# Fitting a minibinder to an Arm DNA-binding domain

A proline sits at the start of a glycine-rich loop in the target, a bacterial Arm DNA-binding domain-containing protein. Nearby strands and helices complete the site, which faces an 84-residue helical minibinder.

Target sequence: MAVGGKLTALRVSKLEEPGRYGDGGGLWLQVRGPDHKSWLLRFRWQGRQRQLGLGPVGLGPVGLVSLAEAREAAFAARRLVHRGIDPIAAKNLNAK

Starting binder: SSSSSSSDDREIVRRMIEYFRRTARRHGDSAFQIAMEFVRRNVSGGISPEEAIAIFLSAFLRVTDEAKRARAAAAKKKKKKKKQ

The predicted pose of the binder on its target:
Amino acid sequence: MAVGGKLTALRVSKLEEPGRYGDGGGLWLQVRGPDHKSWLLRFRWQGRQRQLGLGPVGLGPVGLVSLAEAREAAFAARRLVHRGIDPIAAKNLNAK
Amino acid sequence: SSSSSSSDDREIVRRMIEYFRRTARRHGDSAFQIAMEFVRRNVSGGISPEEAIAIFLSAFLRVTDEAKRARAAAAKKKKKKKKQ
């Protein structure tokens, strides 16, 4: 059982009712329809709630995000937040 | 001589994206595990755990954003064919 793991891979695959379903730790499954599922991380940034999209739900192909991968990405992002690093701004490490 | 750090990070992210794409089909491996293995094998000492995690997220979000865009484009195309 993963930390904050309220969802299961089976439930993620079967959910079709539109809505947001929490896994804990700020990780949410967003369902817009049977073919439109994505991961969302909610976190606090300097006292405010912020959101980061983690990608579309799926297994196998690169770029589709499994429940396990979403949990790992969420933990990684939360660790950066604790260090005062904006997870989105990490992409800008190359900017000068 | 001090100006190379940011360009090094950019190159590391690019290489991690390529490594990700090449190895992502391994059974049983998670994206994070694949990325940390890349760091251990291809980035010598002097990178902090936080920097390694930031580089992972940069590459991860880049690849997943591409997949998100592809999925959205396909859905929009389907709606246009159906509606008029």

Every structure and effect here is a computed prediction, and binding was never measured. Each mutant is made from, and compared with, the baseline, the best design so far. Replacements are always in the binder, whose third helix initially supplies most of the contacts.

## The third helix and its neighbours

Mutant 1. What happens with A54Y, F56I, L61R and T64I? Binder A54 meets target L80, F56 meets target A76, L61 lies against target L52, L54 and K91, and T64 against target G63 and V65.

Result: It ranks far worse, with no reliable pose. A charge among the target's leucines may be costly, but no replacement is isolated.

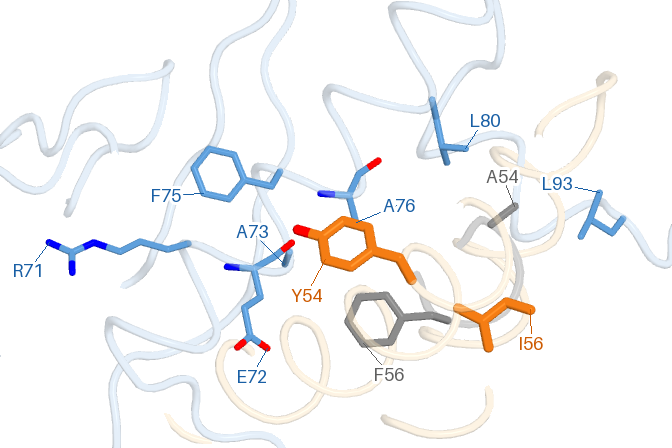
A54Y and F56I overlaid on the earlier pose near target A76 and L80, with old side chains gray, new ones orange and target residues blue. Only one of the repeated predictions is pictured each time, with dashes for its possible hydrogen bonds; the discussion ignores those that don't recur across predictions.

Mutant 2. How do R10K, A31L, S58L and F60M fare? Binder R10 and A31 graze target N94 and E69 respectively, S58 hydrogen-bonds to the target's A90 backbone, and F60 covers target V65 and A73.

Result: The predicted effect is negative. L31 and L58 add packing, but position 58 loses its hydrogen bond and M60 keeps only target A73. These losses may outweigh the gains.

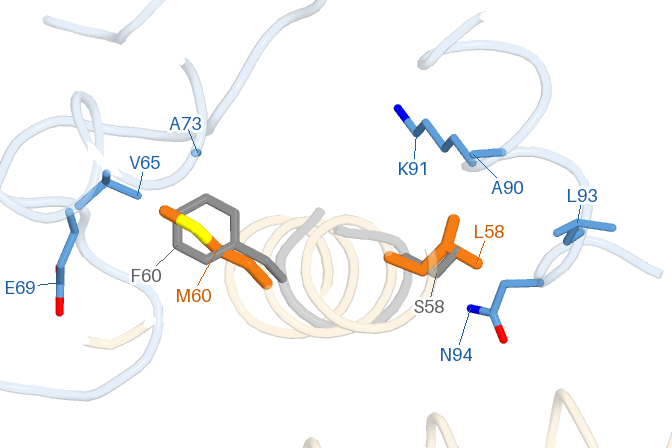
S58L and F60M beside target V65, A73 and A90.

Mutant 3. What follows from R21E, A31M, E50R and R71I? Binder R21 and A31 brush target V62 and E69. E50 forms a salt bridge with target R83, and R71 hydrogen-bonds to the target backbone at K37 and V57.

Result: It ranks lower, and the pose shifts. R50 puts a positive charge beside target R83, while I71 cannot make the arginine's hydrogen bonds. Either could contribute.

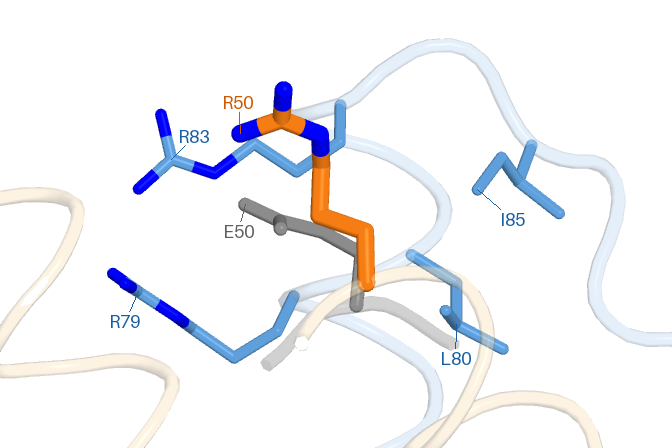
E50R near target R83 and I85.

Mutant 4. What about S6H, R10Y, E50W and T64M? Binder S6 has no lasting contact, R10 skims target N94, E50 pairs with target R83, and T64 rests on target G63 and V65.

Result: Predicted affinity falls sharply, and no dependable pose emerges. Losing the salt bridge and crowding position 64 are possible causes.

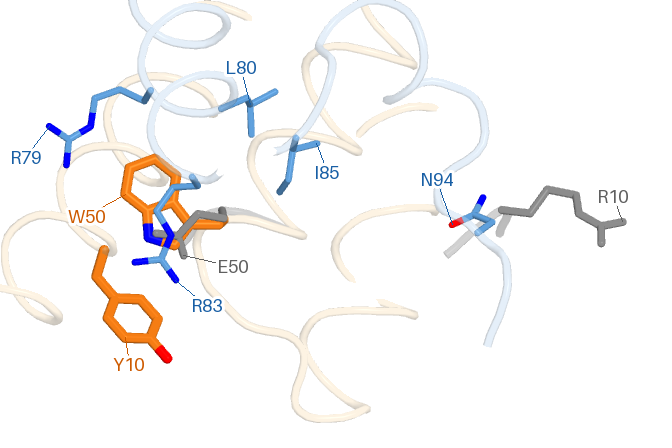
E50W and R10Y near target R83, I85 and N94.

## The proline loop and nearby strands

Mutant 5. Binder A67 nestles against target P56 and G63. What does A67R do?

Result: It ranks worse. Arginine hydrogen-bonds to the target's G63 backbone but leaves P56, and the pose moves, costing binder V63 and T64 contacts with the loop. The space probably suits a small residue.

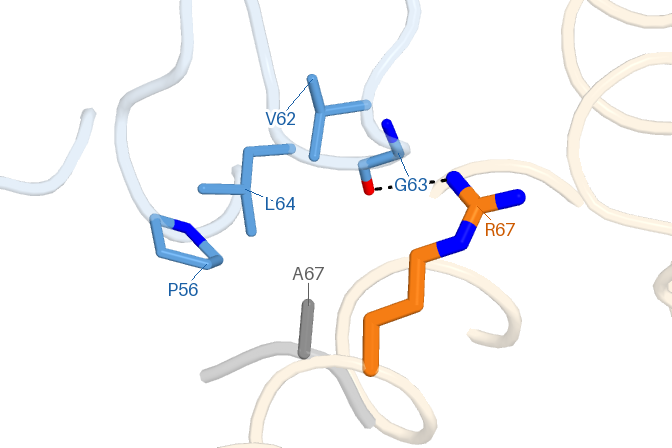
A67R beside target P56 and G63.

Mutant 6. Binder K68 also leans on target P56. What does K68E do?

Result: The replacement is predicted to be advantageous and enters the baseline. Glutamate keeps the proline contact and hydrogen-bonds to target S38, while binder R25 gains packing against target V62. A carboxylate readily accepts a bond from serine, which may explain the gain.

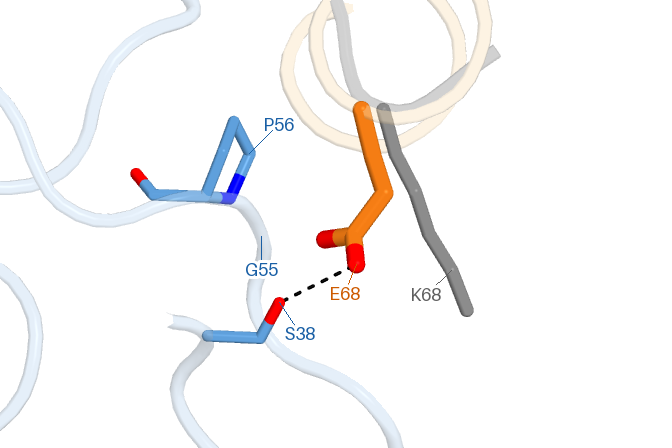
K68E beside target S38 and P56.

Mutant 7. Neither binder D65 nor A75 has a lasting target contact. How do D65W and A75E fare?

Result: The pair ranks far lower. W65 reaches target K91, but the pose shifts, breaking the bonds from binder R25 to target E69 and binder S30 to target E72. The new packing apparently fails to compensate.

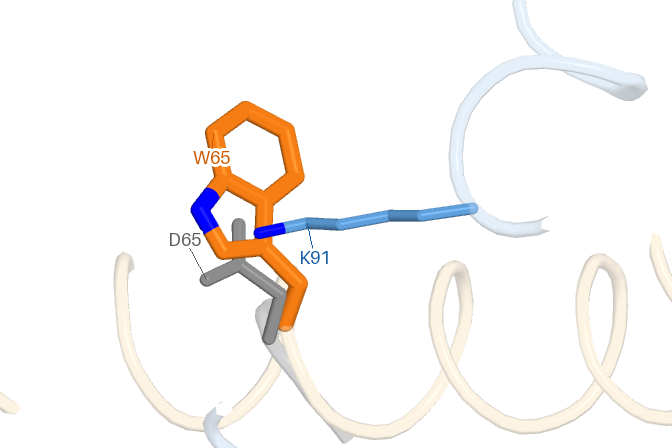
D65W beside target K91.

## The hydrophobic centre and its flanks

Mutant 8. What comes of R25Y, I53E, L61I and T64Y? Binder R25 bonds to the target's loop backbone and E69, and I53 lies across target A76, R79 and L80. L61 meets target L52, L54 and K91, while T64 hydrogen-bonds to the target's L54 backbone.

Result: The set is predicted to be severely damaging, and no pose can be trusted. So many contacts are altered that the cause remains open.

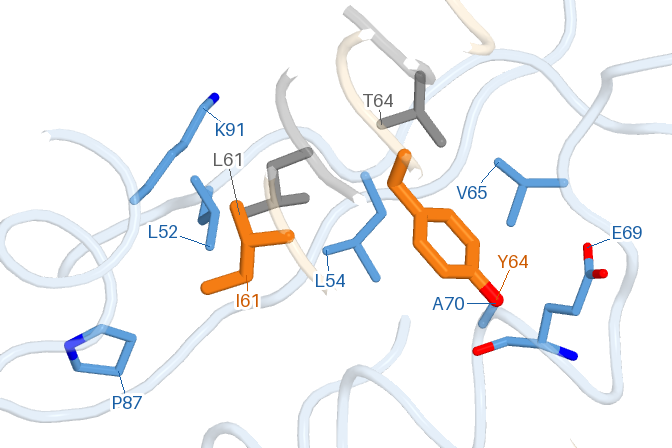
T64Y and L61I near target L52, L54 and V65.

Mutant 9. What do I17T, R25G, F32M and L57V do? Binder I17 grazes target N94, R25 holds the target's loop and E69, F32 rests against target E72, and L57 against target A77.

Result: It ranks much worse. In a shifted pose, positions 17, 25 and 32 lose steady contact, and V57 meets target A76 and L80 instead. Removing arginine's bonds is one plausible cause.

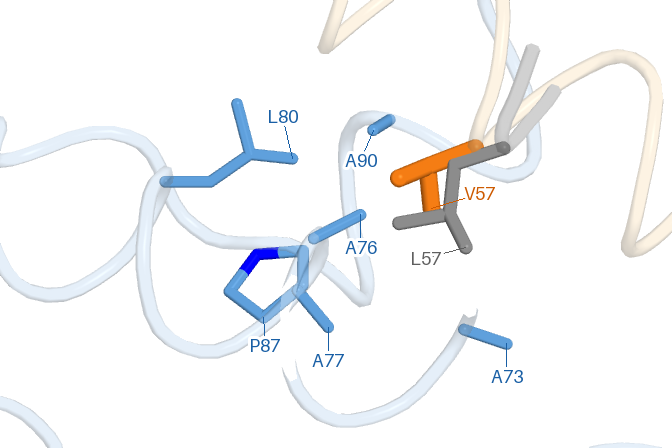
L57V among target A76, A77 and L80.

Mutant 10. Binder L61 sits against target L52, L54 and K91. How does L61F alone compare?

Result: Predicted affinity falls. Phenylalanine keeps the same partners, but the binder shifts and its R25 and S30 lose their bonds to target E69 and E72. In this background, the ring may fit only at the expense of other contacts.

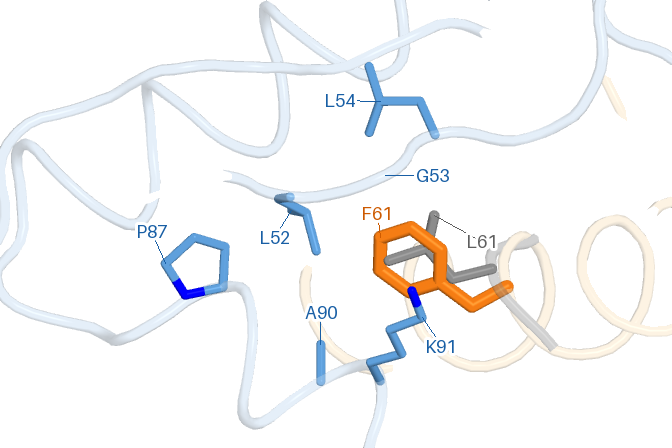
L61F beside target L52, L54 and K91.

Mutant 11. Binder F60 covers target V65 and A73. What does F60Y, which adds a hydroxyl, do?

Result: The predicted effect is strongly negative, leaving no credible pose. This nonpolar spot probably offers the hydroxyl neither room nor a partner.

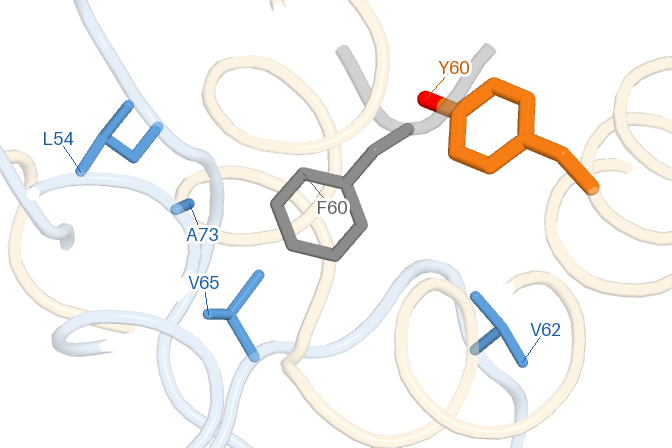
F60Y overlaid on the earlier pose near target V65 and A73.

Mutant 12. Binder F32, in the second helix, lies against target E72. What happens with F32Q?

Result: It ranks far lower. Glutamine makes no steady contact, the pose moves, and binder R25 and S30 release target E69 and E72. The ring may help position this flank.

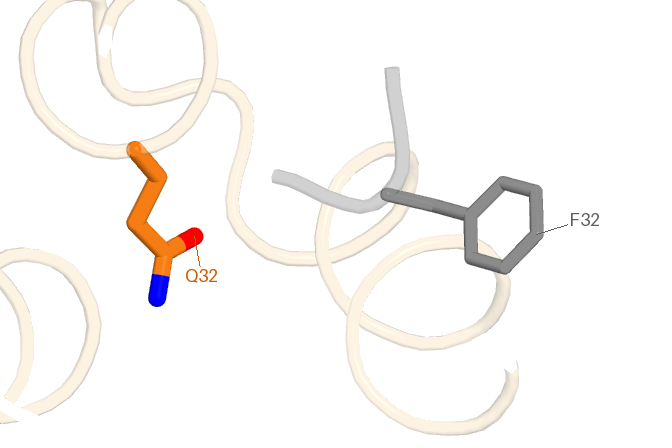
F32Q with the old binder overlaid on the new pose, and no target residue close enough to draw.

Mutant 13. Binder R62 rests against target N94. What is the effect of R62I?

Result: Predicted affinity drops steeply. Isoleucine loses that contact, and the distant flank rearranges: binder R25 leaves target E69, while binder S30 and F32 move onto it. The local contacts do not explain so large an effect.

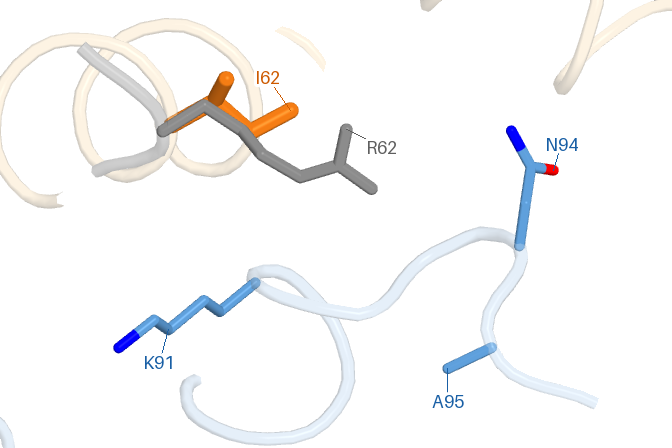
R62I near target K91 and N94.

## The target's helices and leucine patch

Mutant 14. How do R14P, A31P, I53R and F56V fare? Binder R14 has no lasting contact, and the A31 backbone hydrogen-bonds to target E69. I53 spans target A76, R79 and L80, and F56 meets target A76.

Result: It ranks worse. R53 sits near the like charge of target R79, V56 loses contact, and P31 lacks the backbone bond. Prolines can also distort helices, so several causes are plausible.

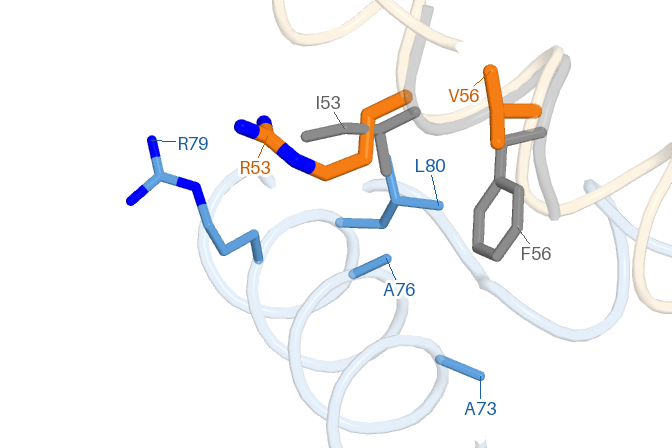
I53R and F56V near target A76, R79 and L80.

Mutant 15. What about S6R, A31M, F56Y and L61F? Binder S6 lacks steady contact, A31 bonds to target E69, F56 meets target A76, and L61 meets target L52, L54 and K91.

Result: It ranks higher and becomes the baseline. Y56 adds target A73, F61 adds target A90, and binder F60 reaches target L54, although binder R25 loses its salt bridge. R6 and M31 touch the target only lightly. Since L61F alone ranked lower, its value seems to depend on the accompanying replacements.

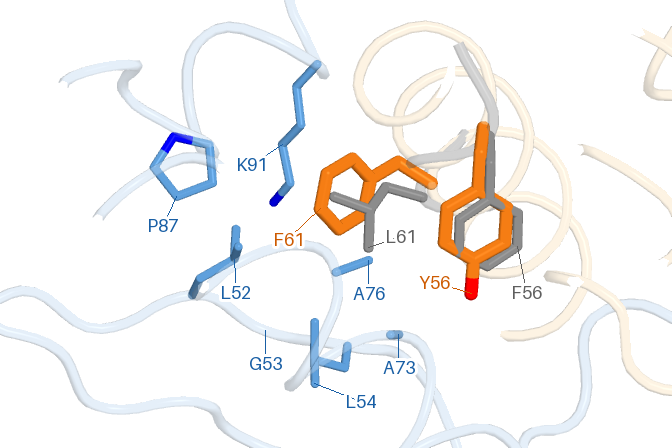
L61F and F56Y among target L52, L54, A73 and A76.

Mutant 16. Binder F61 now contacts target L52, L54, A90 and K91. What does F61N do?

Result: The replacement is predicted to be damaging. Asparagine retains only target K91, and is probably too small and polar to cover the leucines.

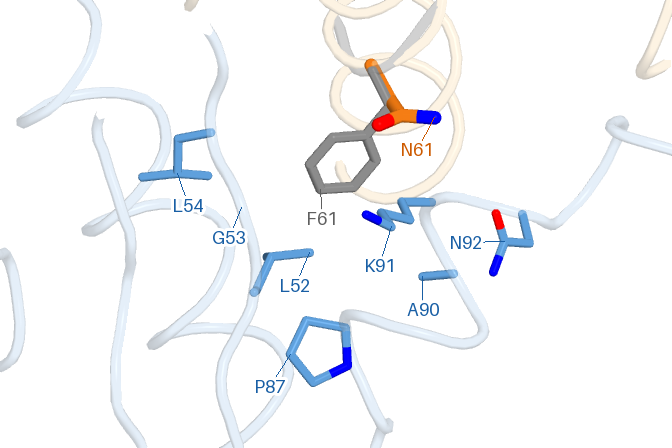
F61N near target L52, L54 and K91.

Mutant 17. In this baseline, binder R62 only brushes target N94. What does R62E do?

Result: It is predicted to be tolerated, ranking about the same, and the baseline stays unchanged. Glutamate makes no steady contact, suggesting that arginine is dispensable here, though the earlier R62I was made in a different background.

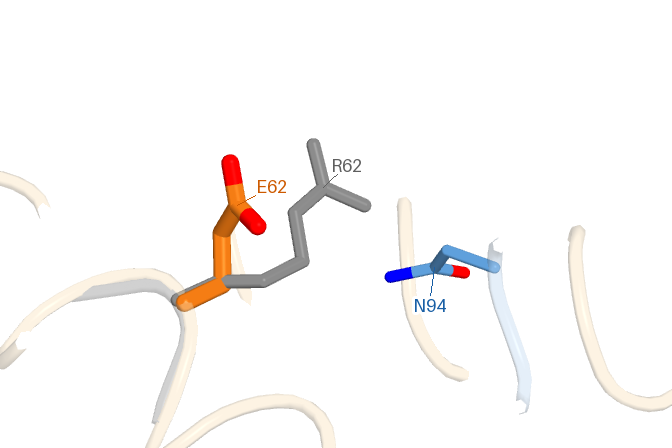
R62E near target N94.

Mutant 18. Binder I53 lies across target A76, R79 and L80, while A54 only skims target L80, A90 and L93. What do I53D and A54F do?

Result: Predicted affinity rises, and both are kept. D53 forms a salt bridge with target R79, and F54 settles among target L80, I85, A89, A90 and L93. Charge pairing and fuller packing may both help, but neither replacement is tested alone.

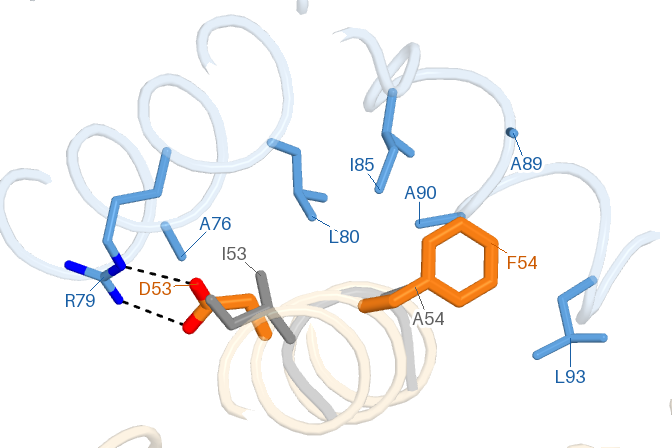
A54F and I53D among target R79, L80, I85 and L93.

## The whole interface

Mutant 18 is the best design overall. It carries S6R, A31M, I53D, A54F, F56Y, L61F and K68E, ranks far better than the start and has a confidently predicted interface.

Final binder: SSSSSRSDDREIVRRMIEYFRRTARRHGDSMFQIAMEFVRRNVSGGISPEEADFIYLSAFFRVTDEAERARAAAAKKKKKKKKQ

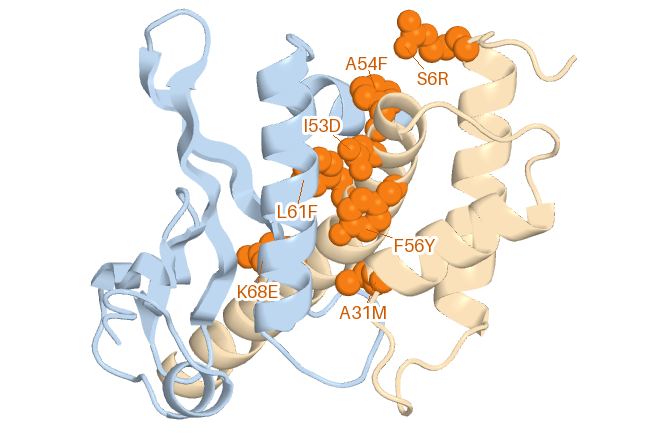
The final complex, with the target pale blue, the binder pale orange and changed side chains as orange spheres.

The predictions favor a helix with a hydrophobic centre: binder F54 near target L80 and I85, L57 against target A77, F60 over target V65 and A73, and F61 against target L52 and L54. The ring at 61 is favored only in combination, in a design whose Y56 hydrogen-bonds to the target's A73 backbone.

At the edges, they favor acidic binder residues at 50 and 53, facing target R83 and R79. The target's proline loop suits a small residue at binder position 67 and glutamate at 68, although the latter's bond to target S38 is absent from the final model. Binder R25, S30, S58 and R71 supply polar anchors, and the F32 ring supports the flank at target E72.

The predictions disfavor a hydroxyl on the ring at binder position 60, asparagine at 61, glutamine at 32, isoleucine at 62 and arginine at 67. Positive charges facing the target's arginines and larger residues at binder position 64 also look unfavorable, though both appear only alongside other replacements.